# Minibinder substitutions against a DeoR/GlpR transcriptional regulator

The target is a DeoR/GlpR transcriptional regulator from Rhodospirillales.

Target sequence: MKPIYLRFRKPFFVFAKDGFRNRALVSRSHKEKSAMGGESRHAAILDALRRRGGYAGIEELANKLAVTPQTIRRVVSEMAEQGLLRRHHGGASLPSSIANTDYALRHIESSAAKQRIAGAAAALIPDGTSLFLTLGTTVEATAEALATGHRDLLVVTNSSAAARILGRAPGMKVHLLGGAWKAQNCGLTGPTAAEMAGRWRCDTLVTGCGSISPDGWLLDYHEDEVAVTRAMLAGAARLVIVADSAKFLRAAPCRVVRPGRGAVLVTEATPPAATRKALLAAGVKSVVA

Starting binder: SIMFYRFKFEGMPLKVNFESDDDASLFIGELMIAKLTRNGPDPAELKLQFTKTGEKLAVLDVTVTDADGNVKVYRHPLEEVPEDE

A model of the two together, with the target as the first chain:
Amino acid sequence: MKPIYLRFRKPFFVFAKDGFRNRALVSRSHKEKSAMGGESRHAAILDALRRRGGYAGIEELANKLAVTPQTIRRVVSEMAEQGLLRRHHGGASLPSSIANTDYALRHIESSAAKQRIAGAAAALIPDGTSLFLTLGTTVEATAEALATGHRDLLVVTNSSAAARILGRAPGMKVHLLGGAWKAQNCGLTGPTAAEMAGRWRCDTLVTGCGSISPDGWLLDYHEDEVAVTRAMLAGAARLVIVADSAKFLRAAPCRVVRPGRGAVLVTEATPPAATRKALLAAGVKSVVA
Amino acid sequence: SIMFYRFKFEGMPLKVNFESDDDASLFIGELMIAKLTRNGPDPAELKLQFTKTGEKLAVLDVTVTDADGNVKVYRHPLEEVPEDE
């Protein structure tokens, strides 16, 4: 094959070498699980439901988690009261397509997958570039990876969590968009946030989603959040989607965008066949980390 | 035709779809550019050269020349894999 030559027009930057920080990001991904006893059990139940196509019996869960069926019934009832799953006589299922999972649970749900996704997404981002960051726990994980391995980023975000994470990192310039406060995602939304987002152009938009449909749509749950994401998308040169594989099993009601050529999906598992075909036909590049 | 490749990048195993050799060169070149902005002296030039086994990509060699003319070569083995793996 003929070689391809790329030439840099170097920005005026000082680069920090930190091969240890890059290796530490990989090491920290291996250690992320250290904090959550009861929440770790909730994540294990949700993972088991996902592996079973969205439903599992109480006895099956008890066997998989090596606890009594009585313990599973109590934990599942507690999770159901919090909206984290649906309880049925004899079993449990993932929440309905209309309801989103609680923010606190989303932090522990698939946390190892979110760390792998975050590392791969961060690897796509050069120092000295500009980013939009949206709401969501996978975007927050990406902000953590950027904060430890990157510098000289301009970040425009409606996530107070991402802004706090990046605001502590040297060499970051963070603009937190104003708007109506949404505690559910630690975010700023509404017409003010969307208008402010529209004042910016960034090299890359990094966004999560509520689900990815079999026909290749990015979907989410709340129109006021989607409005801000769409305003950011209009000002972004490149779209990077960060989504764990649970997002292929849900059907949120609000259309965000149908991604096309130039978009990159970063996920931890091969998408289901229908979704994979739709994304390939649209020209979306999938990075399975 | 679309092919799927597995390779390691900074210790991360990745599986990615490519539509052509040029698509693969641009994507992996972008990963290398992003890496070099974080981890080294400013490169002046990158040379990307694929080696094939038949029609399949087998290795990408990235030759980095810095402003002083120093040369480093980074070798990235690639493995074609089924799309559903």

All structures and binding effects described here come from computation rather than measurement.

1. The binder mutant p.Asp22Asn/p.Lys47Thr is predicted to bind far worse than the parent (the best design so far, here the starting binder). In the parent, Asp22 grazes target Ile4, and Lys47 lies against target Pro3 and Tyr5. Threonine may be too short to cover those rings, but the mutant cannot be placed reliably, and either substitution could be responsible.

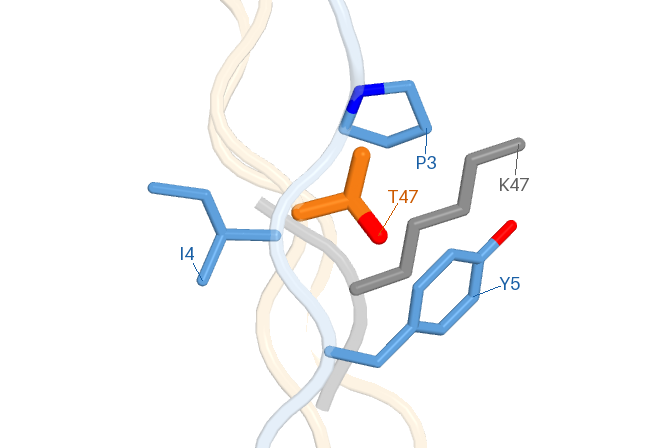
p.Lys47Thr on the parent's pose near target Pro3, Ile4 and Tyr5, with the old side chain gray, the new one orange and target residues blue. Dashes in these pictures mark polar contacts in a single prediction; some don't hold up in repeat predictions, and the text doesn't count them.

2. p.Arg38Tyr/p.Leu48Trp is expected to reduce affinity sharply. Binder Arg38 rests against target His150, while Leu48 forms a backbone hydrogen bond with target Ile4 and packs against target Leu6. No dependable model of the complex emerges. Tryptophan might crowd the paired strands, and tyrosine lacks arginine's charge and flexibility.

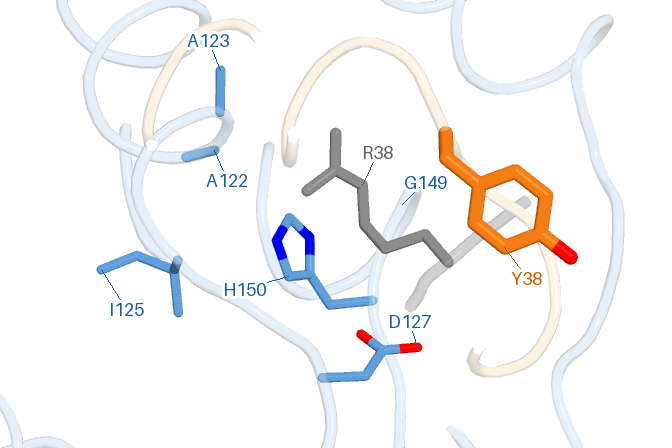
p.Arg38Tyr on the parent's pose, with target Ala122, Ala123, Asp127 and His150.

3. p.Leu14Met/p.Glu30Tyr is predicted to destabilize the complex severely. Leu14, on the binder's second strand, sits against target Val287 and Ala289, whereas Glu30 has no lasting target contact. Flexible methionine may fit this nonpolar patch less snugly, though the mutant's position is too uncertain to tell.

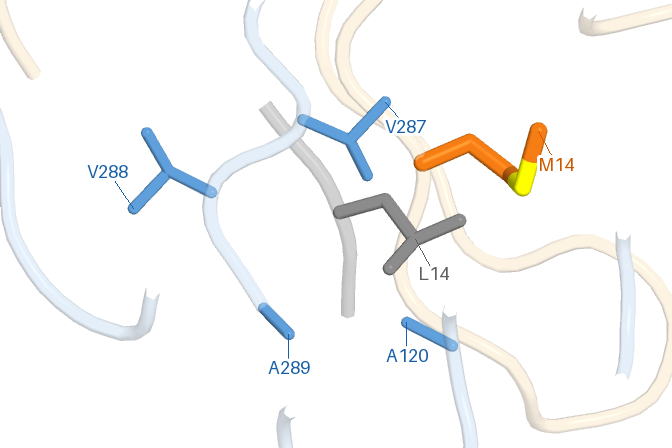
p.Leu14Met on the parent's pose, with target Ala120, Val287, Val288 and Ala289.

4. p.Leu14Val/p.Gln49Met is predicted to impair binding greatly, leaving the binding mode unresolved. Valine has less reach than leucine toward target Val287 and Ala289. Binder Gln49 touches target Pro3 and hydrogen-bonds to the backbone of target Met1, a polar role that methionine's side chain suits poorly. Both replacements of Leu14 suggest a preference for leucine's shape, but neither comes alone.

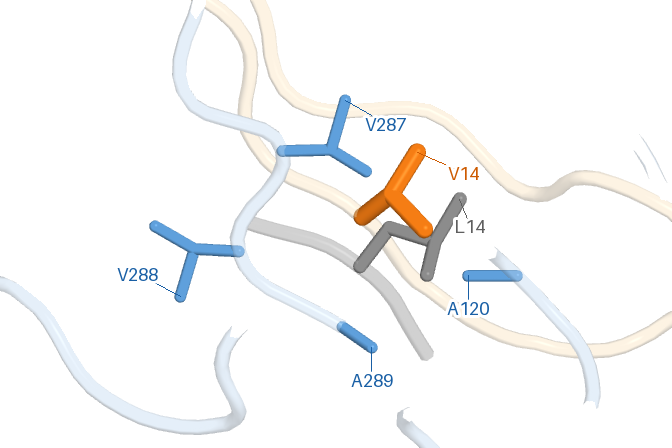
p.Leu14Val beside target Ala120, Val287, Val288 and Ala289.

5. p.Asp21Asn is predicted to be highly damaging. Asp21, in the binder's helix, lies against target Met1, while asparagine keeps no consistent contact. The binder shifts, and its Lys15 stops packing against target Val288. Since the side chains are similar in size, the lost charge or altered hydrogen bonding may matter, but these contacts do not explain so large an effect.

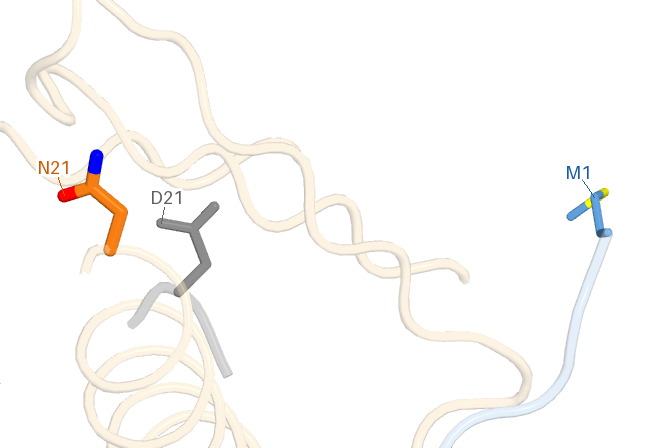
p.Asp21Asn beside target Met1.

6. p.Arg38Ser/p.Glu85Ser is predicted to bind much worse. Short Ser38 gives up arginine's contact with target His150, and the binder moves. At the binder's C-terminus, Glu85 only brushes target Thr270, whereas Ser85 forms a backbone-mediated hydrogen bond with it. That new bond apparently does not offset the other changes.

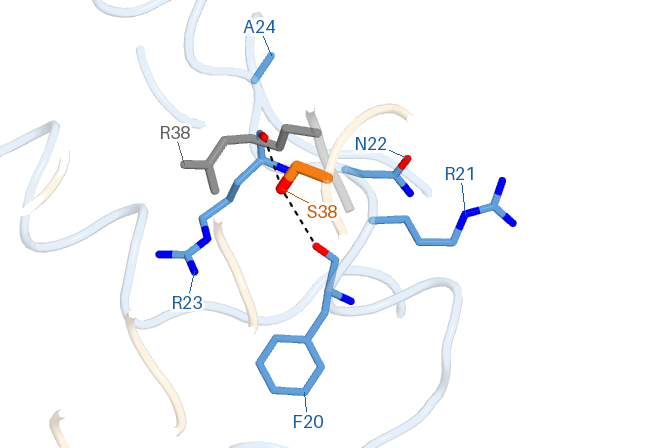
p.Arg38Ser with the parent laid onto the mutant's pose, near target Phe20 through Ala24.

7. With p.Glu30Asp/p.Lys52Ile, affinity is expected to fall steeply. Binder Glu30 has no persistent target partner, and Lys52 only skims target Met1, so the old contacts do not explain why no credible complex forms in the model. Aspartate is less suited to helices than glutamate, which could unsettle the binder itself.

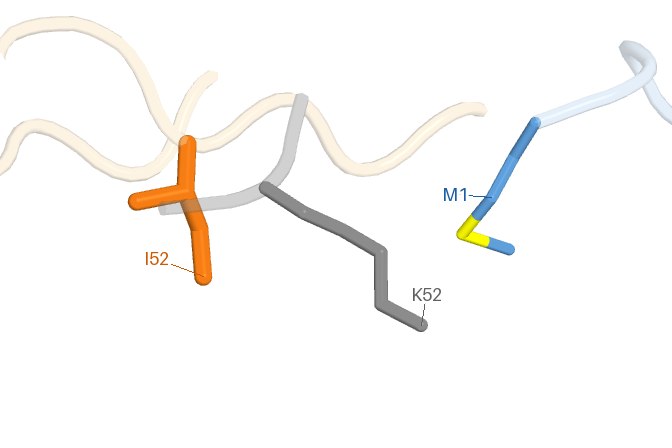
p.Lys52Ile on the parent's pose, near target Met1.

8. p.Asp22Gln/p.Phe27Asp is predicted to destabilize the complex greatly. Binder Asp22 is marginal to the interface near target Ile4, but Phe27 nestles against target Leu124, Lys285 and Val287. Putting a small, charged aspartate on this largely nonpolar surface is the likelier cause, although the mutant's placement is unreliable and the substitutions are not separated.

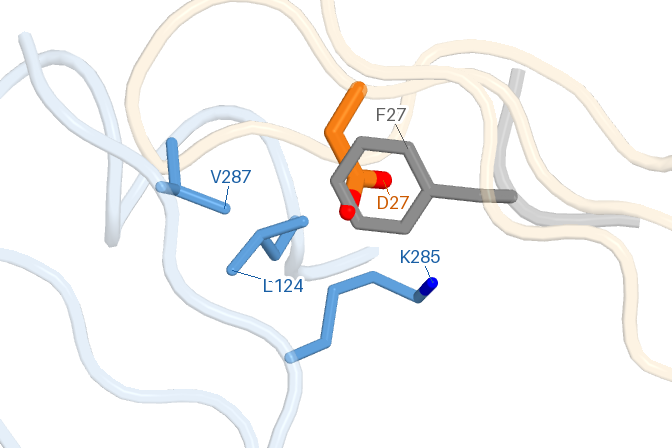
p.Phe27Asp on the parent's pose, with target Leu124, Lys285 and Val287.

9. p.Met12Tyr/p.Arg38Lys is predicted to impair binding severely. In the parent, Met12 covers target Gly119 and Ala120, and Arg38 meets target His150. The mutant docks differently: Tyr12 hydrogen-bonds to target Lys173 and lies against it and His175, while Lys38 touches target Gly167 and hydrogen-bonds to the backbone of target Met172. Tyrosine may fit the original surface poorly, or lysine may be an inadequate stand-in for arginine.

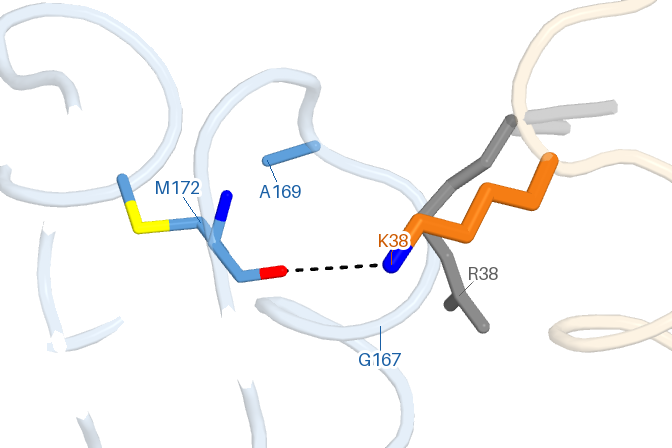
p.Arg38Lys with the parent laid onto the mutant's pose, near target Gly167, Ala169 and Met172.

10. p.Asp23Glu/p.Leu46Pro is predicted to be very damaging, and its position on the target is undetermined. Binder Asp23 forms a salt bridge with target Lys285, which glutamate could in principle retain. Binder Leu46 pairs with target Leu6 through the backbone. Proline has no amide hydrogen and distorts strands, making it the stronger suspect.

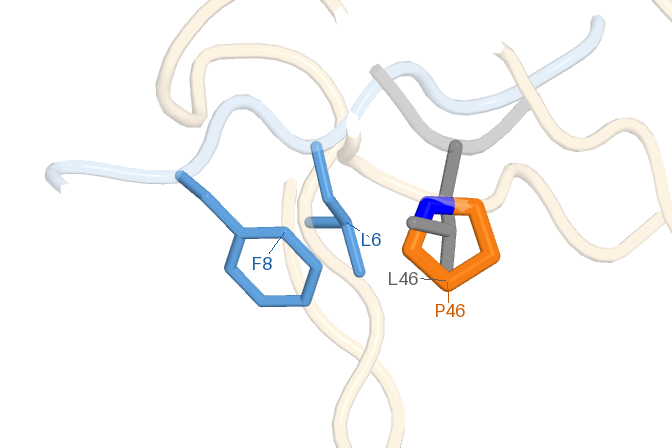
p.Leu46Pro on the parent's pose, with target Leu6 and Phe8.

11. p.Phe4Tyr/p.Ala44Glu is expected to reduce affinity greatly. Binder Phe4 leans on target Leu280, and Ala44 lightly touches target Leu6, Arg7 and Phe8. Each substitution adds polarity beside nonpolar side chains, and glutamate adds bulk too. Either could interfere, but no trustworthy pose is available to show how.

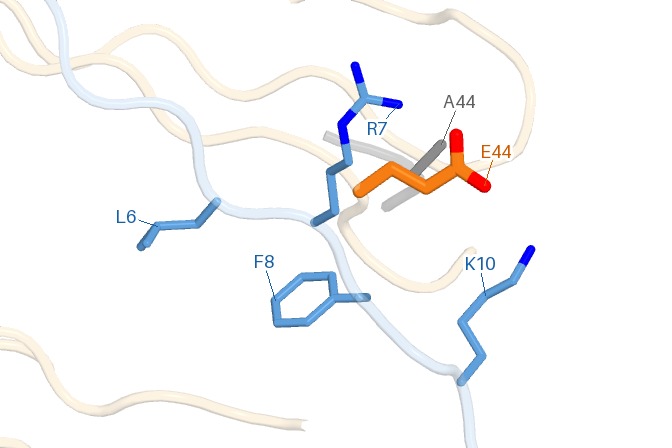
p.Ala44Glu on the parent's pose, with target Leu6, Arg7, Phe8 and Lys10.

12. p.Val16Arg/p.Pro41Asn is predicted to bind far worse, with no well-defined placement. Binder Val16 fits against target Lys285 and Val287, while Pro41 sits in a loop without a regular target contact. A long, positive arginine plausibly crowds the Val16 site and repels target Lys285, though the loop change may contribute.

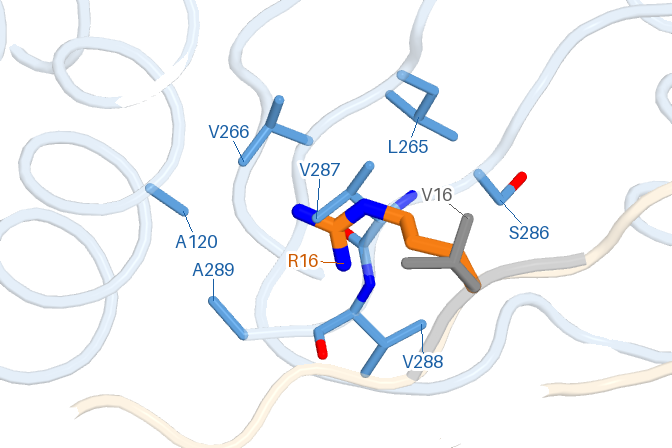
p.Val16Arg on the parent's pose, with target Ala120, Leu265, Val266 and Ser286 through Ala289.

13. p.Ile33Trp is predicted to improve binding. From the binder's helix, Ile33 contacts target Phe8. Tryptophan keeps that contact and also reaches target Phe12 as the pose adjusts. Its broad ring probably covers more of this aromatic surface than isoleucine can. This mutant becomes the parent.

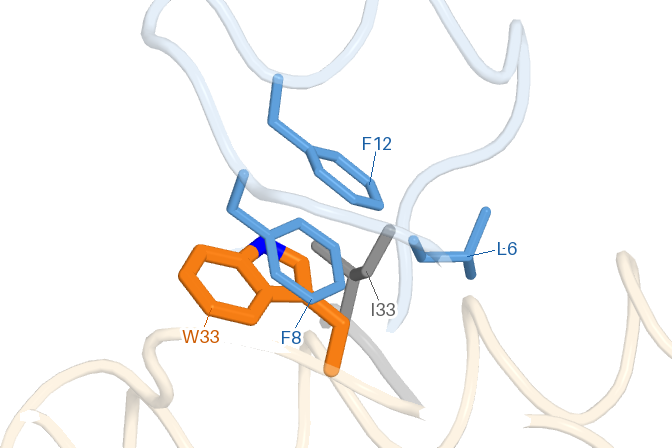
p.Ile33Trp beside target Leu6, Phe8 and Phe12.

14. p.Ala34Trp/p.Glu45Val is predicted to destabilize the complex markedly relative to the Trp33 parent. Binder Ala34 sits against target Pro126, where there may be little room for a ring. Binder Glu45 lies along target Tyr5 and Arg7 and forms a salt bridge with the latter, which valine cannot do. The mutant's pose is too uncertain to distinguish these explanations.

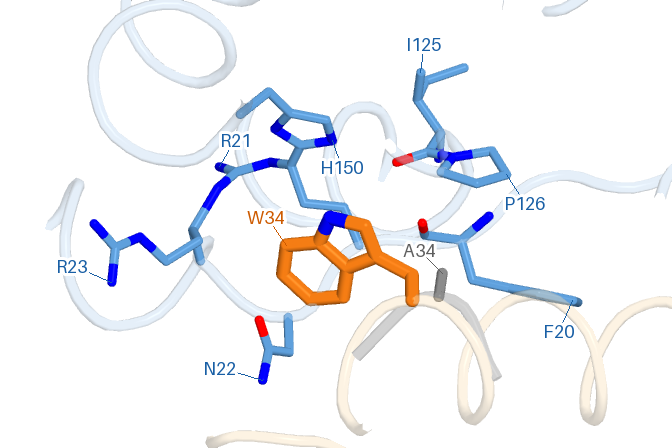
p.Ala34Trp on the parent's pose, with target Phe20 through Arg23, Ile125, Pro126 and His150.

15. p.Leu31Ala/p.Ala34His is predicted to impair binding drastically and yields no convincing pose. Alanine removes most of the side chain with which binder Leu31 covers target Ala123 and Leu124. Histidine, like tryptophan before it, puts a ring where Ala34 meets target Pro126. Crowding fits both results, although neither isolates position 34.

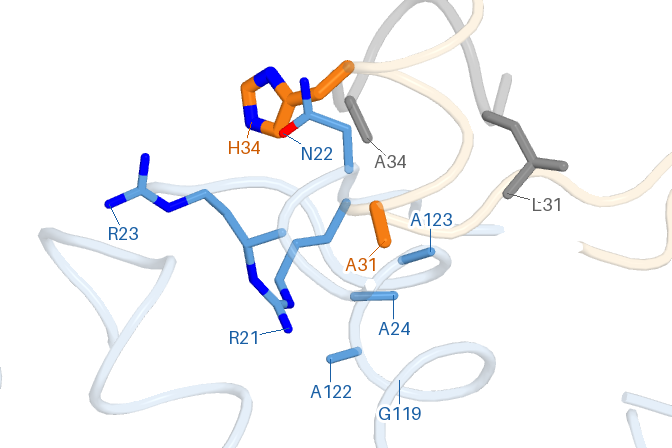
p.Leu31Ala/p.Ala34His on the parent's pose, with target Arg21 through Ala24, Gly119, Ala122 and Ala123.

16. p.Ser25Ala/p.Pro43Asp is predicted to be advantageous. Binder position 43 trades proline's contact with target Phe8 for a salt bridge with target Arg7. Ala25, like serine, only grazes target Ile4, and now also Phe20. Binder Ile2 gains contact with target Leu280, and binder Leu36 and Thr37 with target Phe8. Binder Asn17 loses a hydrogen bond to the target Val284 backbone, and binder Phe18 leaves target Lys285. Both the charge pairing and alanine's preference for helices may help, and both substitutions pass into the new parent.

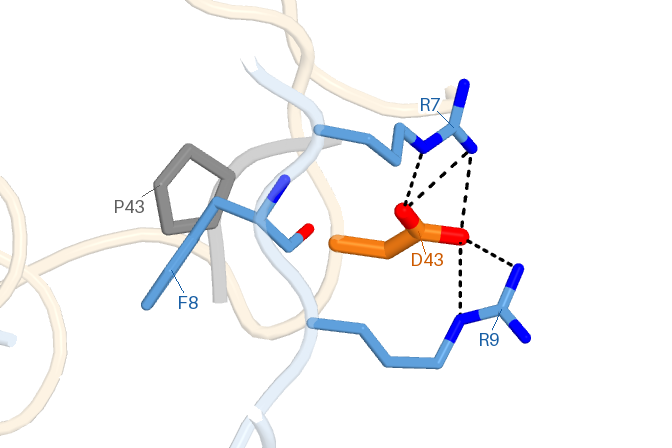
p.Pro43Asp with the parent laid onto the mutant's pose, near target Arg7, Phe8 and Arg9.

17. p.Pro41Met/p.His76Phe is expected to enhance affinity. Binder Pro41 brushes target Phe8 and Lys10, methionine brushes only Lys10, and neither residue at binder position 76 holds a target contact. Elsewhere, binder Phe9 gains contact with target Ala123. The Asn17 and Phe18 contacts lost in mutant 16 return, while those gained by Ile2, Leu36 and Thr37 disappear. Local contacts do not explain the gain, which may arise indirectly through the binder's conformation. Both substitutions are kept.

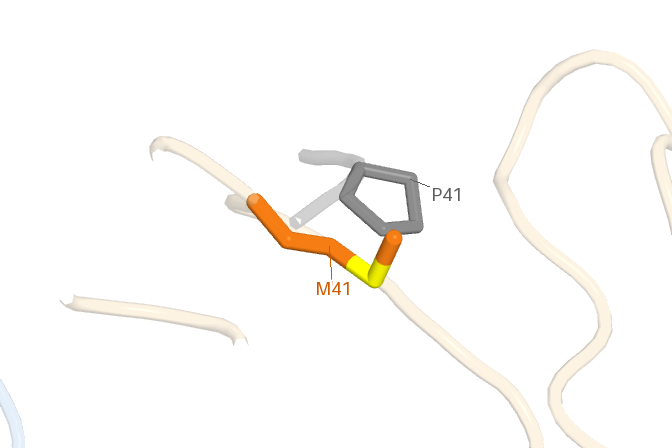
p.Pro41Met, with no target residue close enough to be drawn.

The best design overall is mutant 17, which carries p.Ser25Ala/p.Ile33Trp/p.Pro41Met/p.Pro43Asp/p.His76Phe. It is predicted to bind far better than the starting binder, and its interface is modelled with confidence.

Final binder: SIMFYRFKFEGMPLKVNFESDDDAALFIGELMWAKLTRNGMDDAELKLQFTKTGEKLAVLDVTVTDADGNVKVYRFPLEEVPEDE

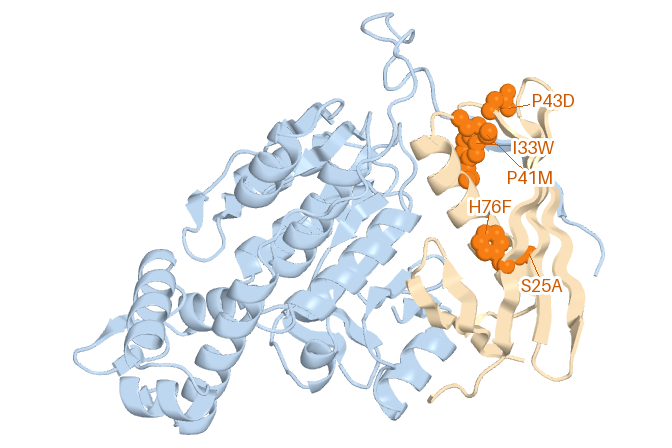
The final complex, with the target pale blue, the binder pale orange and side chains that differ from the start as orange spheres.

The predictions favor a binder that pairs with both terminal strands of the target. In the final model, binder Ala44, Leu46 and Leu48 form backbone hydrogen bonds with target Phe8, Leu6 and Ile4, and binder Lys15 does so with target Val288. Nonpolar side chains fill in around these strands: binder Leu14, Val16 and Phe27 at target Val287, Met12 at target Gly119 and Ala120, Leu31 at target Ala123 and Leu124, and Phe4 at target Leu280. Binder position 33 favors a large aromatic ring, which ends up against target Phe8 and Arg9, while position 34 appears to need a small side chain beside target Pro126.

Acidic binder residues suit the target's basic ones, and salt bridges are spread across the modelled interface: binder Glu19 meets target Arg261, Asp23 meets target Lys285, Asp42 meets target Lys10, Glu83 meets target Arg276, and Asp43 now meets target Arg9. The predictions also favor keeping binder Asp21, and Arg38 near target His150. They argue against proline in the paired strand, charges at binder positions 16 and 27, and shorter side chains at 14 and 31, although these cautions rest on double mutants.